A lone tryptophan, set in a helix near a run of β-strands, marked the binding site on the target, an alpha/beta fold hydrolase from Bacillota. All structures and effects described here were predicted, and none was measured.

Target sequence: MKKIKIYRSIAKLKSIDMFYFDTKTEGQPILCLHGRRGRAETWFDFIQHYGEQYRIIAPDQRGHGLSSKPVSKYTAEEMAEDIIQLLDFLKIDSIILVGHSMGGAVAGYLAAVYPEYVKAVAILDKSASGPAEPNKVMIDKSQLRDPLTKIGPYPLPHGTKQ

Starting minibinder, 84 residues: MSKEDKEFLEKVRKKLKEEIKNPSEDKDYIEEAYKNAIVKFFLNPDGGIVITANPPEKNKKFTPEKLFELLLLIMKIYKEVKEE

This is the structural model for those sequences.
Amino acid sequence: MKKIKIYRSIAKLKSIDMFYFDTKTEGQPILCLHGRRGRAETWFDFIQHYGEQYRIIAPDQRGHGLSSKPVSKYTAEEMAEDIIQLLDFLKIDSIILVGHSMGGAVAGYLAAVYPEYVKAVAILDKSASGPAEPNKVMIDKSQLRDPLTKIGPYPLPHGTKQ
Amino acid sequence: MSKEDKEFLEKVRKKLKEEIKNPSEDKDYIEEAYKNAIVKFFLNPDGGIVITANPPEKNKKFTPEKLFELLLLIMKIYKEVKEE
């Protein structure tokens, strides 16, 4: 099995600074959205499986990993708007979404509200009740204590040596 | 492709054909059993598909890789059925 090249980047979006993996493969872009307590690294197996055929993009969503952790309500609308800004930043106007749990709710919202960007969606481990409501809270306060999902008003260490 | 996958996809093909001929008025998705889960498909007018699965806890065989594989196959089937 060949090793897939994975580029690590930070997109400075209007809303947040977003860390993401990008395989930069020539092919249909696929955006992978992790669940709660997750991060872009949860998609490594998916990238190994499909990264030669498809451009796989996997961000750390707001409040997770190396992305910004702003003080906000963390609604489906806020998280989906981050993704639209990422797609615009990458100049992608047609994407297939793969979402797990929380990431599935965000993907469903994107498909419902921004259908012009969304070619198709796969959602795993989420209720089959349809797209998420815009005001649905994706991360509640009880989840703020997990170090990988800690949410607070602190910037990414941008401009610092890594 | 496994025998189980082939049987599932053939059931999906039949349901897609019927939905195109007689669109349901009371729900906007098609569903079919796959392993221990119900897989639901929401069909957009522009040809887009939303596929969802909420398998029972500990269903190790139902991975994002498998669900994405099913999505791609169903998109192909849907295109073929629409062209018939």

The binder's third strand paired with the backbone of target V121, I123 and D125, while its second helix lay against a largely aromatic surface that included target W43, F46, Y50 and Y54.

## Mutant 1: I51L

I51L was predicted to impair engagement with the target. In the binder's third strand, leucine kept the backbone hydrogen bonds to target V121 and I123 but lost isoleucine's packing against A122. The β-branched isoleucine probably suited both the strand and that surface better.

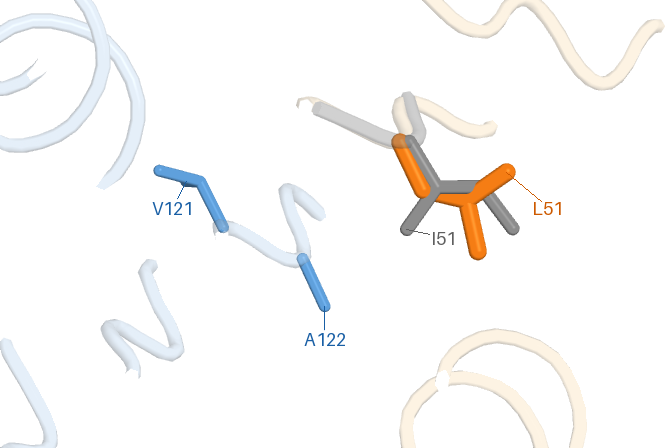
I51L is shown with the old side chain in gray, the new one in orange, and target V121 and A122 in blue. Dashes in these pictures mark polar contacts in a single prediction; only those that persist from model to model count as bonds in the text.

## Mutant 2: E65Q+L67F

Compared with the running best, E65Q+L67F showed a large loss of predicted affinity. Both changes lay in the binder's second helix. Glutamine lacked glutamate's hydrogen bond to the backbone of target F46, and phenylalanine retained contact with target A122 and L124 but not I123. Either change could have been responsible.

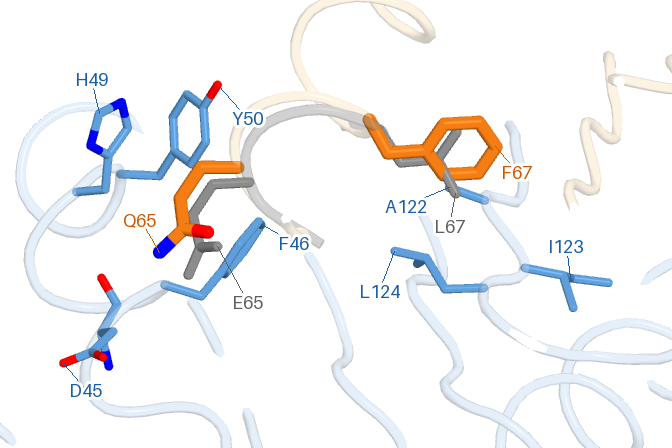
E65Q+L67F is shown with target F46, H49, Y50 and A122 to L124.

## Mutant 3: E65D

The modelled affinity of E65D came out far behind the running best. Aspartate formed a hydrogen bond to target H49 but lost the one to the F46 backbone. Since the charge was unchanged, the shorter reach was the likely problem.

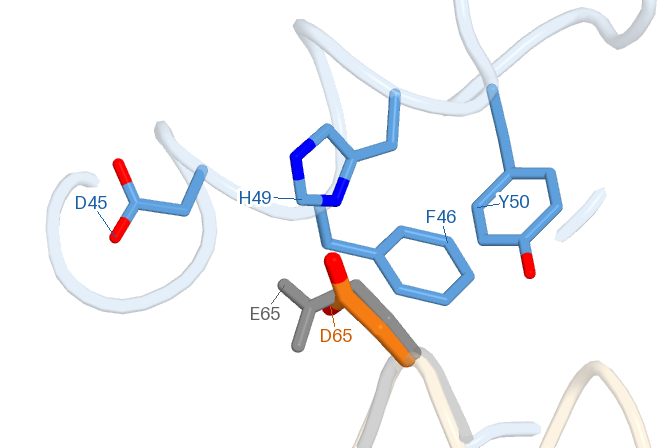
E65D is shown beside target D45, F46, H49 and Y50.

## Mutant 4: K40F+L71Y

K40F+L71Y was predicted to be a major setback. Binder position 40, in the second strand, had no stable target contact before or after. In the second helix, tyrosine added target I96 to leucine's contact with A120, but the binder shifted, bringing its E65 near the like-charged target D45. Crowding by the larger ring was a plausible cause, though it was not isolated.

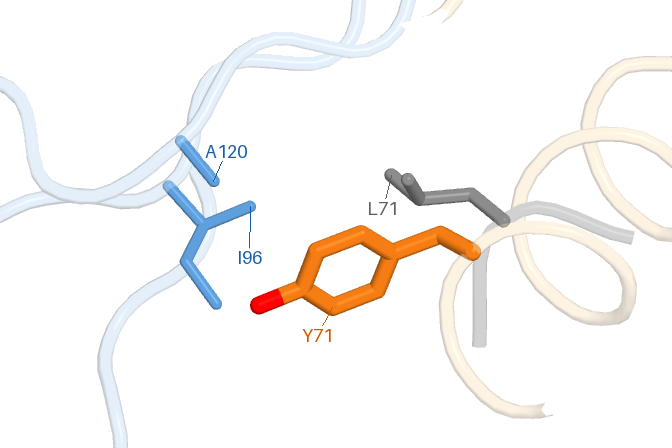
L71Y is shown near target I96 and A120, with the old binder laid onto the new pose.

## Mutant 5: E65Y

The E65Y mutant was computed to bind much more weakly than the running best. Tyrosine still rested against target F46, H49 and Y50, but the hydrogen bonds to F46 and Y50 disappeared. Aromatic packing apparently could not replace them.

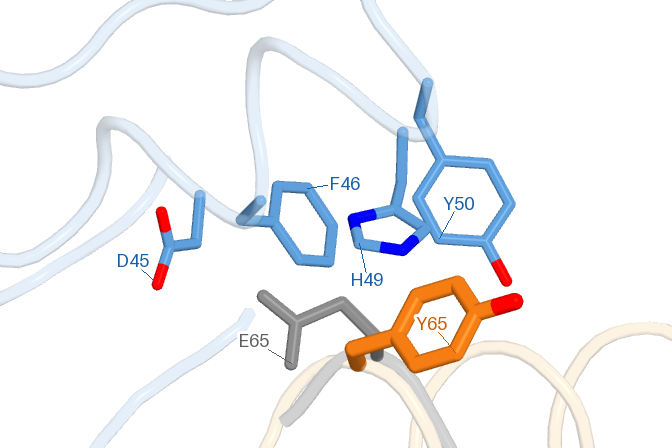
E65Y is shown with target D45, F46, H49 and Y50.

## Mutant 6: F42E+F68Y

Carrying F42E+F68Y, the binder formed a weaker predicted interaction than the running best. Position 42, in its second strand, lost a glancing contact with target A128. In the second helix, tyrosine stayed among target I30, F46, Y50 and Y54 but exchanged V98 for I96. Its hydroxyl may have been poorly accommodated in this hydrophobic pocket.

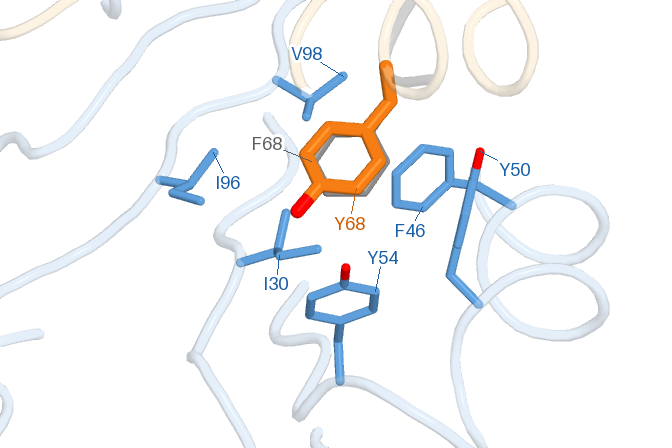
F68Y is shown among target I30, F46, Y50, Y54, I96 and V98.

## Mutant 7: F68Y

F68Y alone was expected to impair engagement severely. The binder shifted, and its residue 68 left the pocket for target D45 and P157, again suggesting that the pocket disfavored a hydroxyl. The contacts did not explain why the loss had been milder alongside F42E.

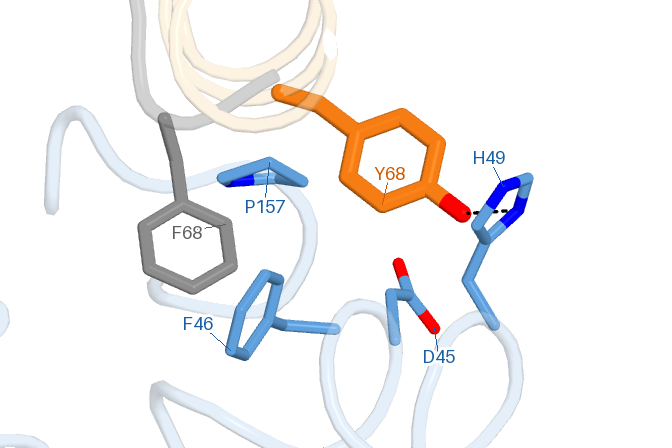
F68Y is shown with target D45, F46, H49 and P157, with the old binder laid onto the new pose.

## Mutant 8: A53P+E65H

Relative to the running best, A53P+E65H lost predicted affinity. Proline, which has no amide hydrogen, gave up alanine's strand-pairing hydrogen bonds to target I123 and D125. Histidine bonded to target D45 in place of the F46 backbone. Both losses may have contributed.

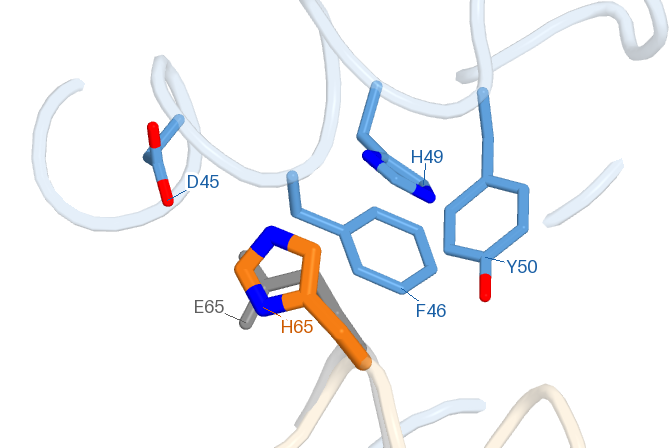
E65H is shown beside target D45, F46, H49 and Y50.

## Mutant 9: P64L+E69K

In computed affinity, P64L+E69K fell far behind the running best. In the binder's second helix, leucine touched target W43 and L124 as proline had, and position 69 still only grazed target Y50. These contacts left the loss unexplained.

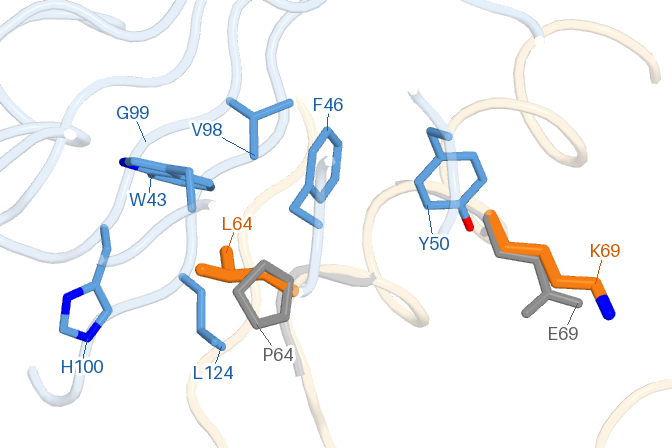
P64L+E69K is shown with target residues including W43, F46, Y50 and L124.

## Mutant 10: P55L+L71I

P55L+L71I was a large predicted setback. Binder P55, in the third strand, had rested on target L124, and binder L71 on target A120. The mutant could not be placed reliably on the target, so its contacts and the share of each change remained unknown.

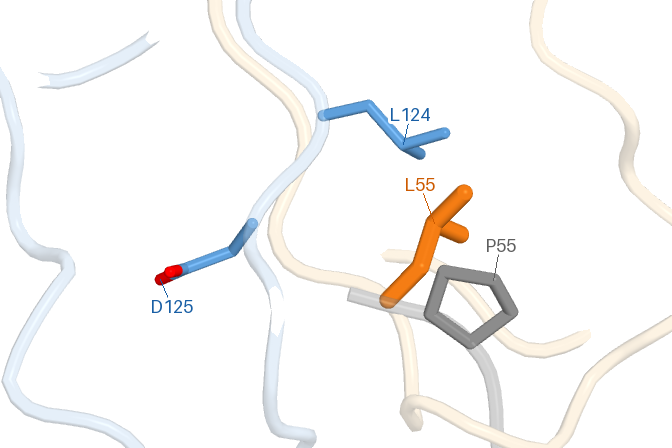
P55L is shown near target L124 and D125.

## Mutant 11: K15F

The K15F mutant was predicted to bind more strongly than the running best. Neither side chain at this position in the binder's first helix made lasting contact with the target. Elsewhere, binder N44 gained a hydrogen bond to the backbone of target A111, while binder E65 and M75 gained packing against target D45 and I96, respectively. The effect was presumably indirect, perhaps through the binder's own fold. K15F was carried forward.

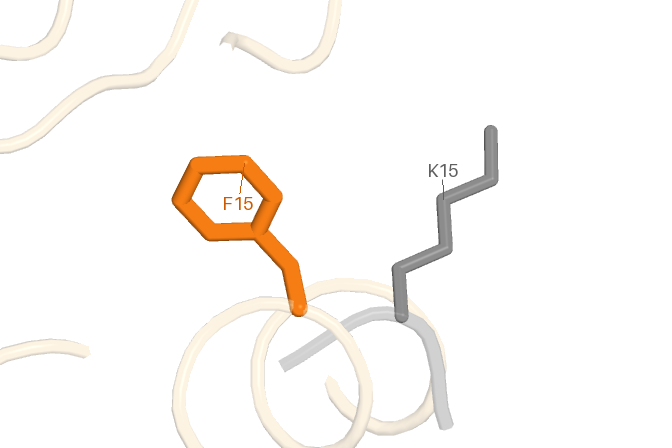
K15F is shown with no target residue close enough to draw.

## Mutant 12: F42Y

With F42Y, the modelled interaction roughly matched that of the running best. Neither ring engaged the target consistently from the binder's second strand, which probably left the hydroxyl little to affect. The change was not kept.

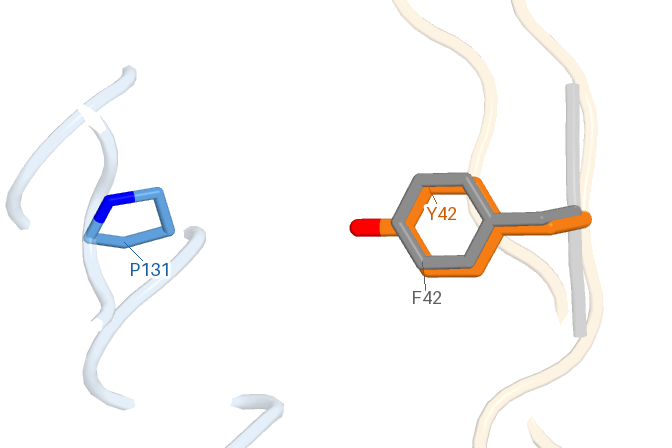
F42Y is shown with target P131.

## Mutant 13: K27S

K27S was expected to leave engagement about the same. This binder loop position stayed clear of the target as lysine or serine, so its charge appeared to matter little. Lysine was retained.

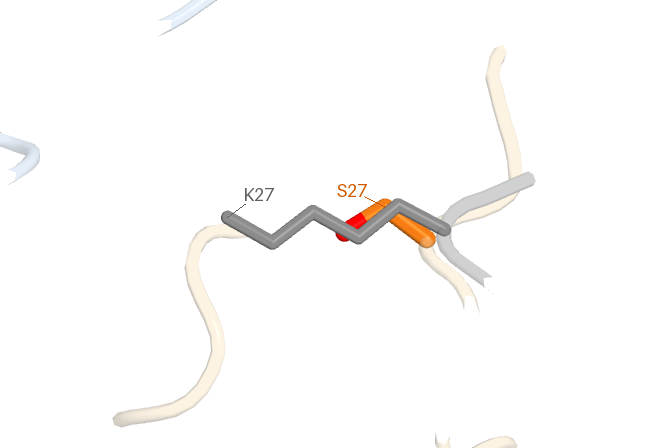
K27S is shown without target residues, none being near enough to draw.

## Mutant 14: K35E+P55A

Against the running best, K35E+P55A showed a gain in predicted affinity. Binder loop position 35 had no persistent target contact in either form. At binder position 55, proline's packing against target L124 and D125 gave way to backbone hydrogen bonds with D125 and S127. The pose shifted, placing binder I38 against target P134 and binder P56 against target G130 and P131, although the contacts with target A111 and D45 were lost.

Alanine's free amide hydrogen probably helped extend the strand pairing, but neither change was tested alone. Both were carried forward.

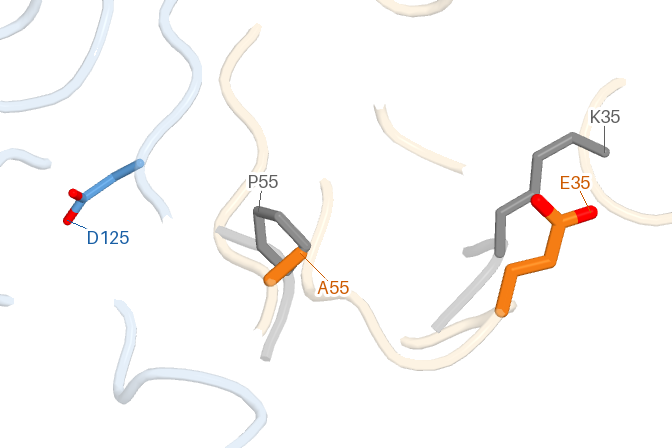
K35E+P55A is shown with target D125, with the old binder laid onto the new pose.

## Mutant 15: E69D

The computed affinity of E69D came out about even with the running best. In the binder's second helix, aspartate hydrogen-bonded to target Y50, which glutamate had only brushed. Binder F68 lost contact with target Y54, possibly offsetting that gain. The change was not adopted.

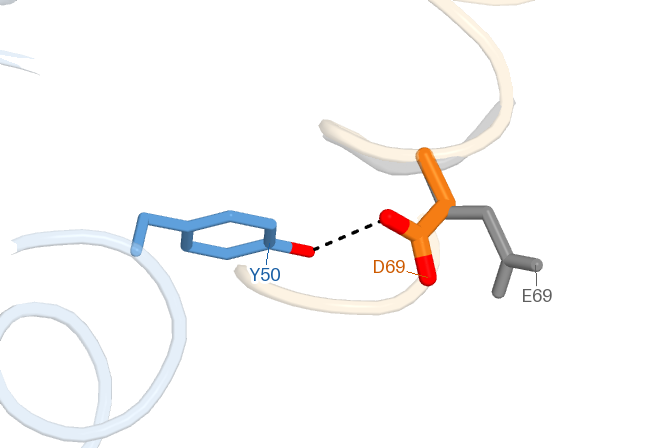
E69D is shown beside target Y50.

## Mutant 16: N36G+N54H

Carrying N36G+N54H, the binder formed a predicted interaction similar to that of the running best. Its loop position 36 skimmed target P131 before and after. In the third strand, histidine traded packing against target A132 for a hydrogen bond to S127, and binder I38 lost contact with target P134. The exchanges may have balanced, and neither change was kept.

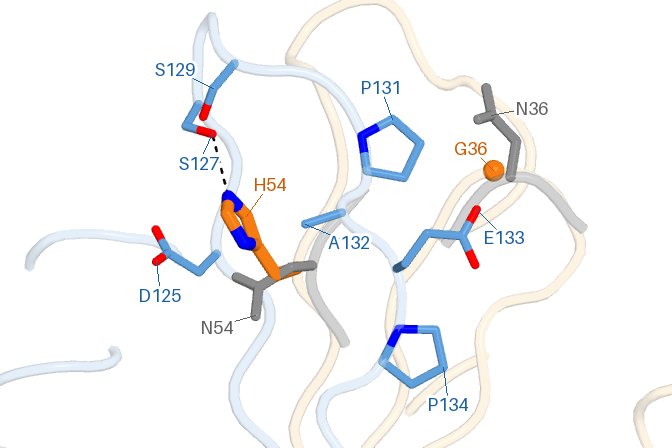
N36G+N54H is shown with target residues including S127, P131, A132 and P134.

## Overall best design

The best design carried K15F+K35E+P55A and was predicted to bind far better than the start, with a confidently modelled interface.

Final sequence: MSKEDKEFLEKVRKFLKEEIKNPSEDKDYIEEAYENAIVKFFLNPDGGIVITANAPEKNKKFTPEKLFELLLLIMKIYKEVKEE

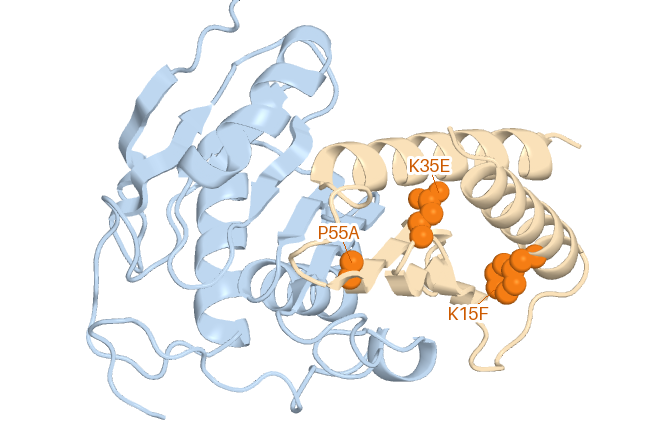
The final complex is shown with the target in pale blue, the binder in pale orange, and side chains that differ from the start as orange spheres.

## What the predictions favored

The predictions favored a binder strand paired through positions 49, 51, 53 and 55 with the target backbone from V121 to S127. Isoleucine was preferred to leucine at binder position 51. The better designs had alanine rather than proline at 53 and 55, although that evidence came from paired changes.

On the binder's second helix, the favored residues were glutamate at 65, the only side chain tried that hydrogen-bonded to the target F46 backbone, and phenylalanine at 68, which occupied the hydrophobic pocket. Binder P64, L67, L71, L72 and M75 supplied nonpolar packing around them. Phenylalanine at binder position 15 helped from outside the interface.

The predictions argued against replacing binder E65 or adding a hydroxyl to F68, and less directly against the substitutions tried at 64, 67 and 71. Mutants that added side-chain hydrogen bonds at binder positions 54 or 69 brought no clear predicted gain.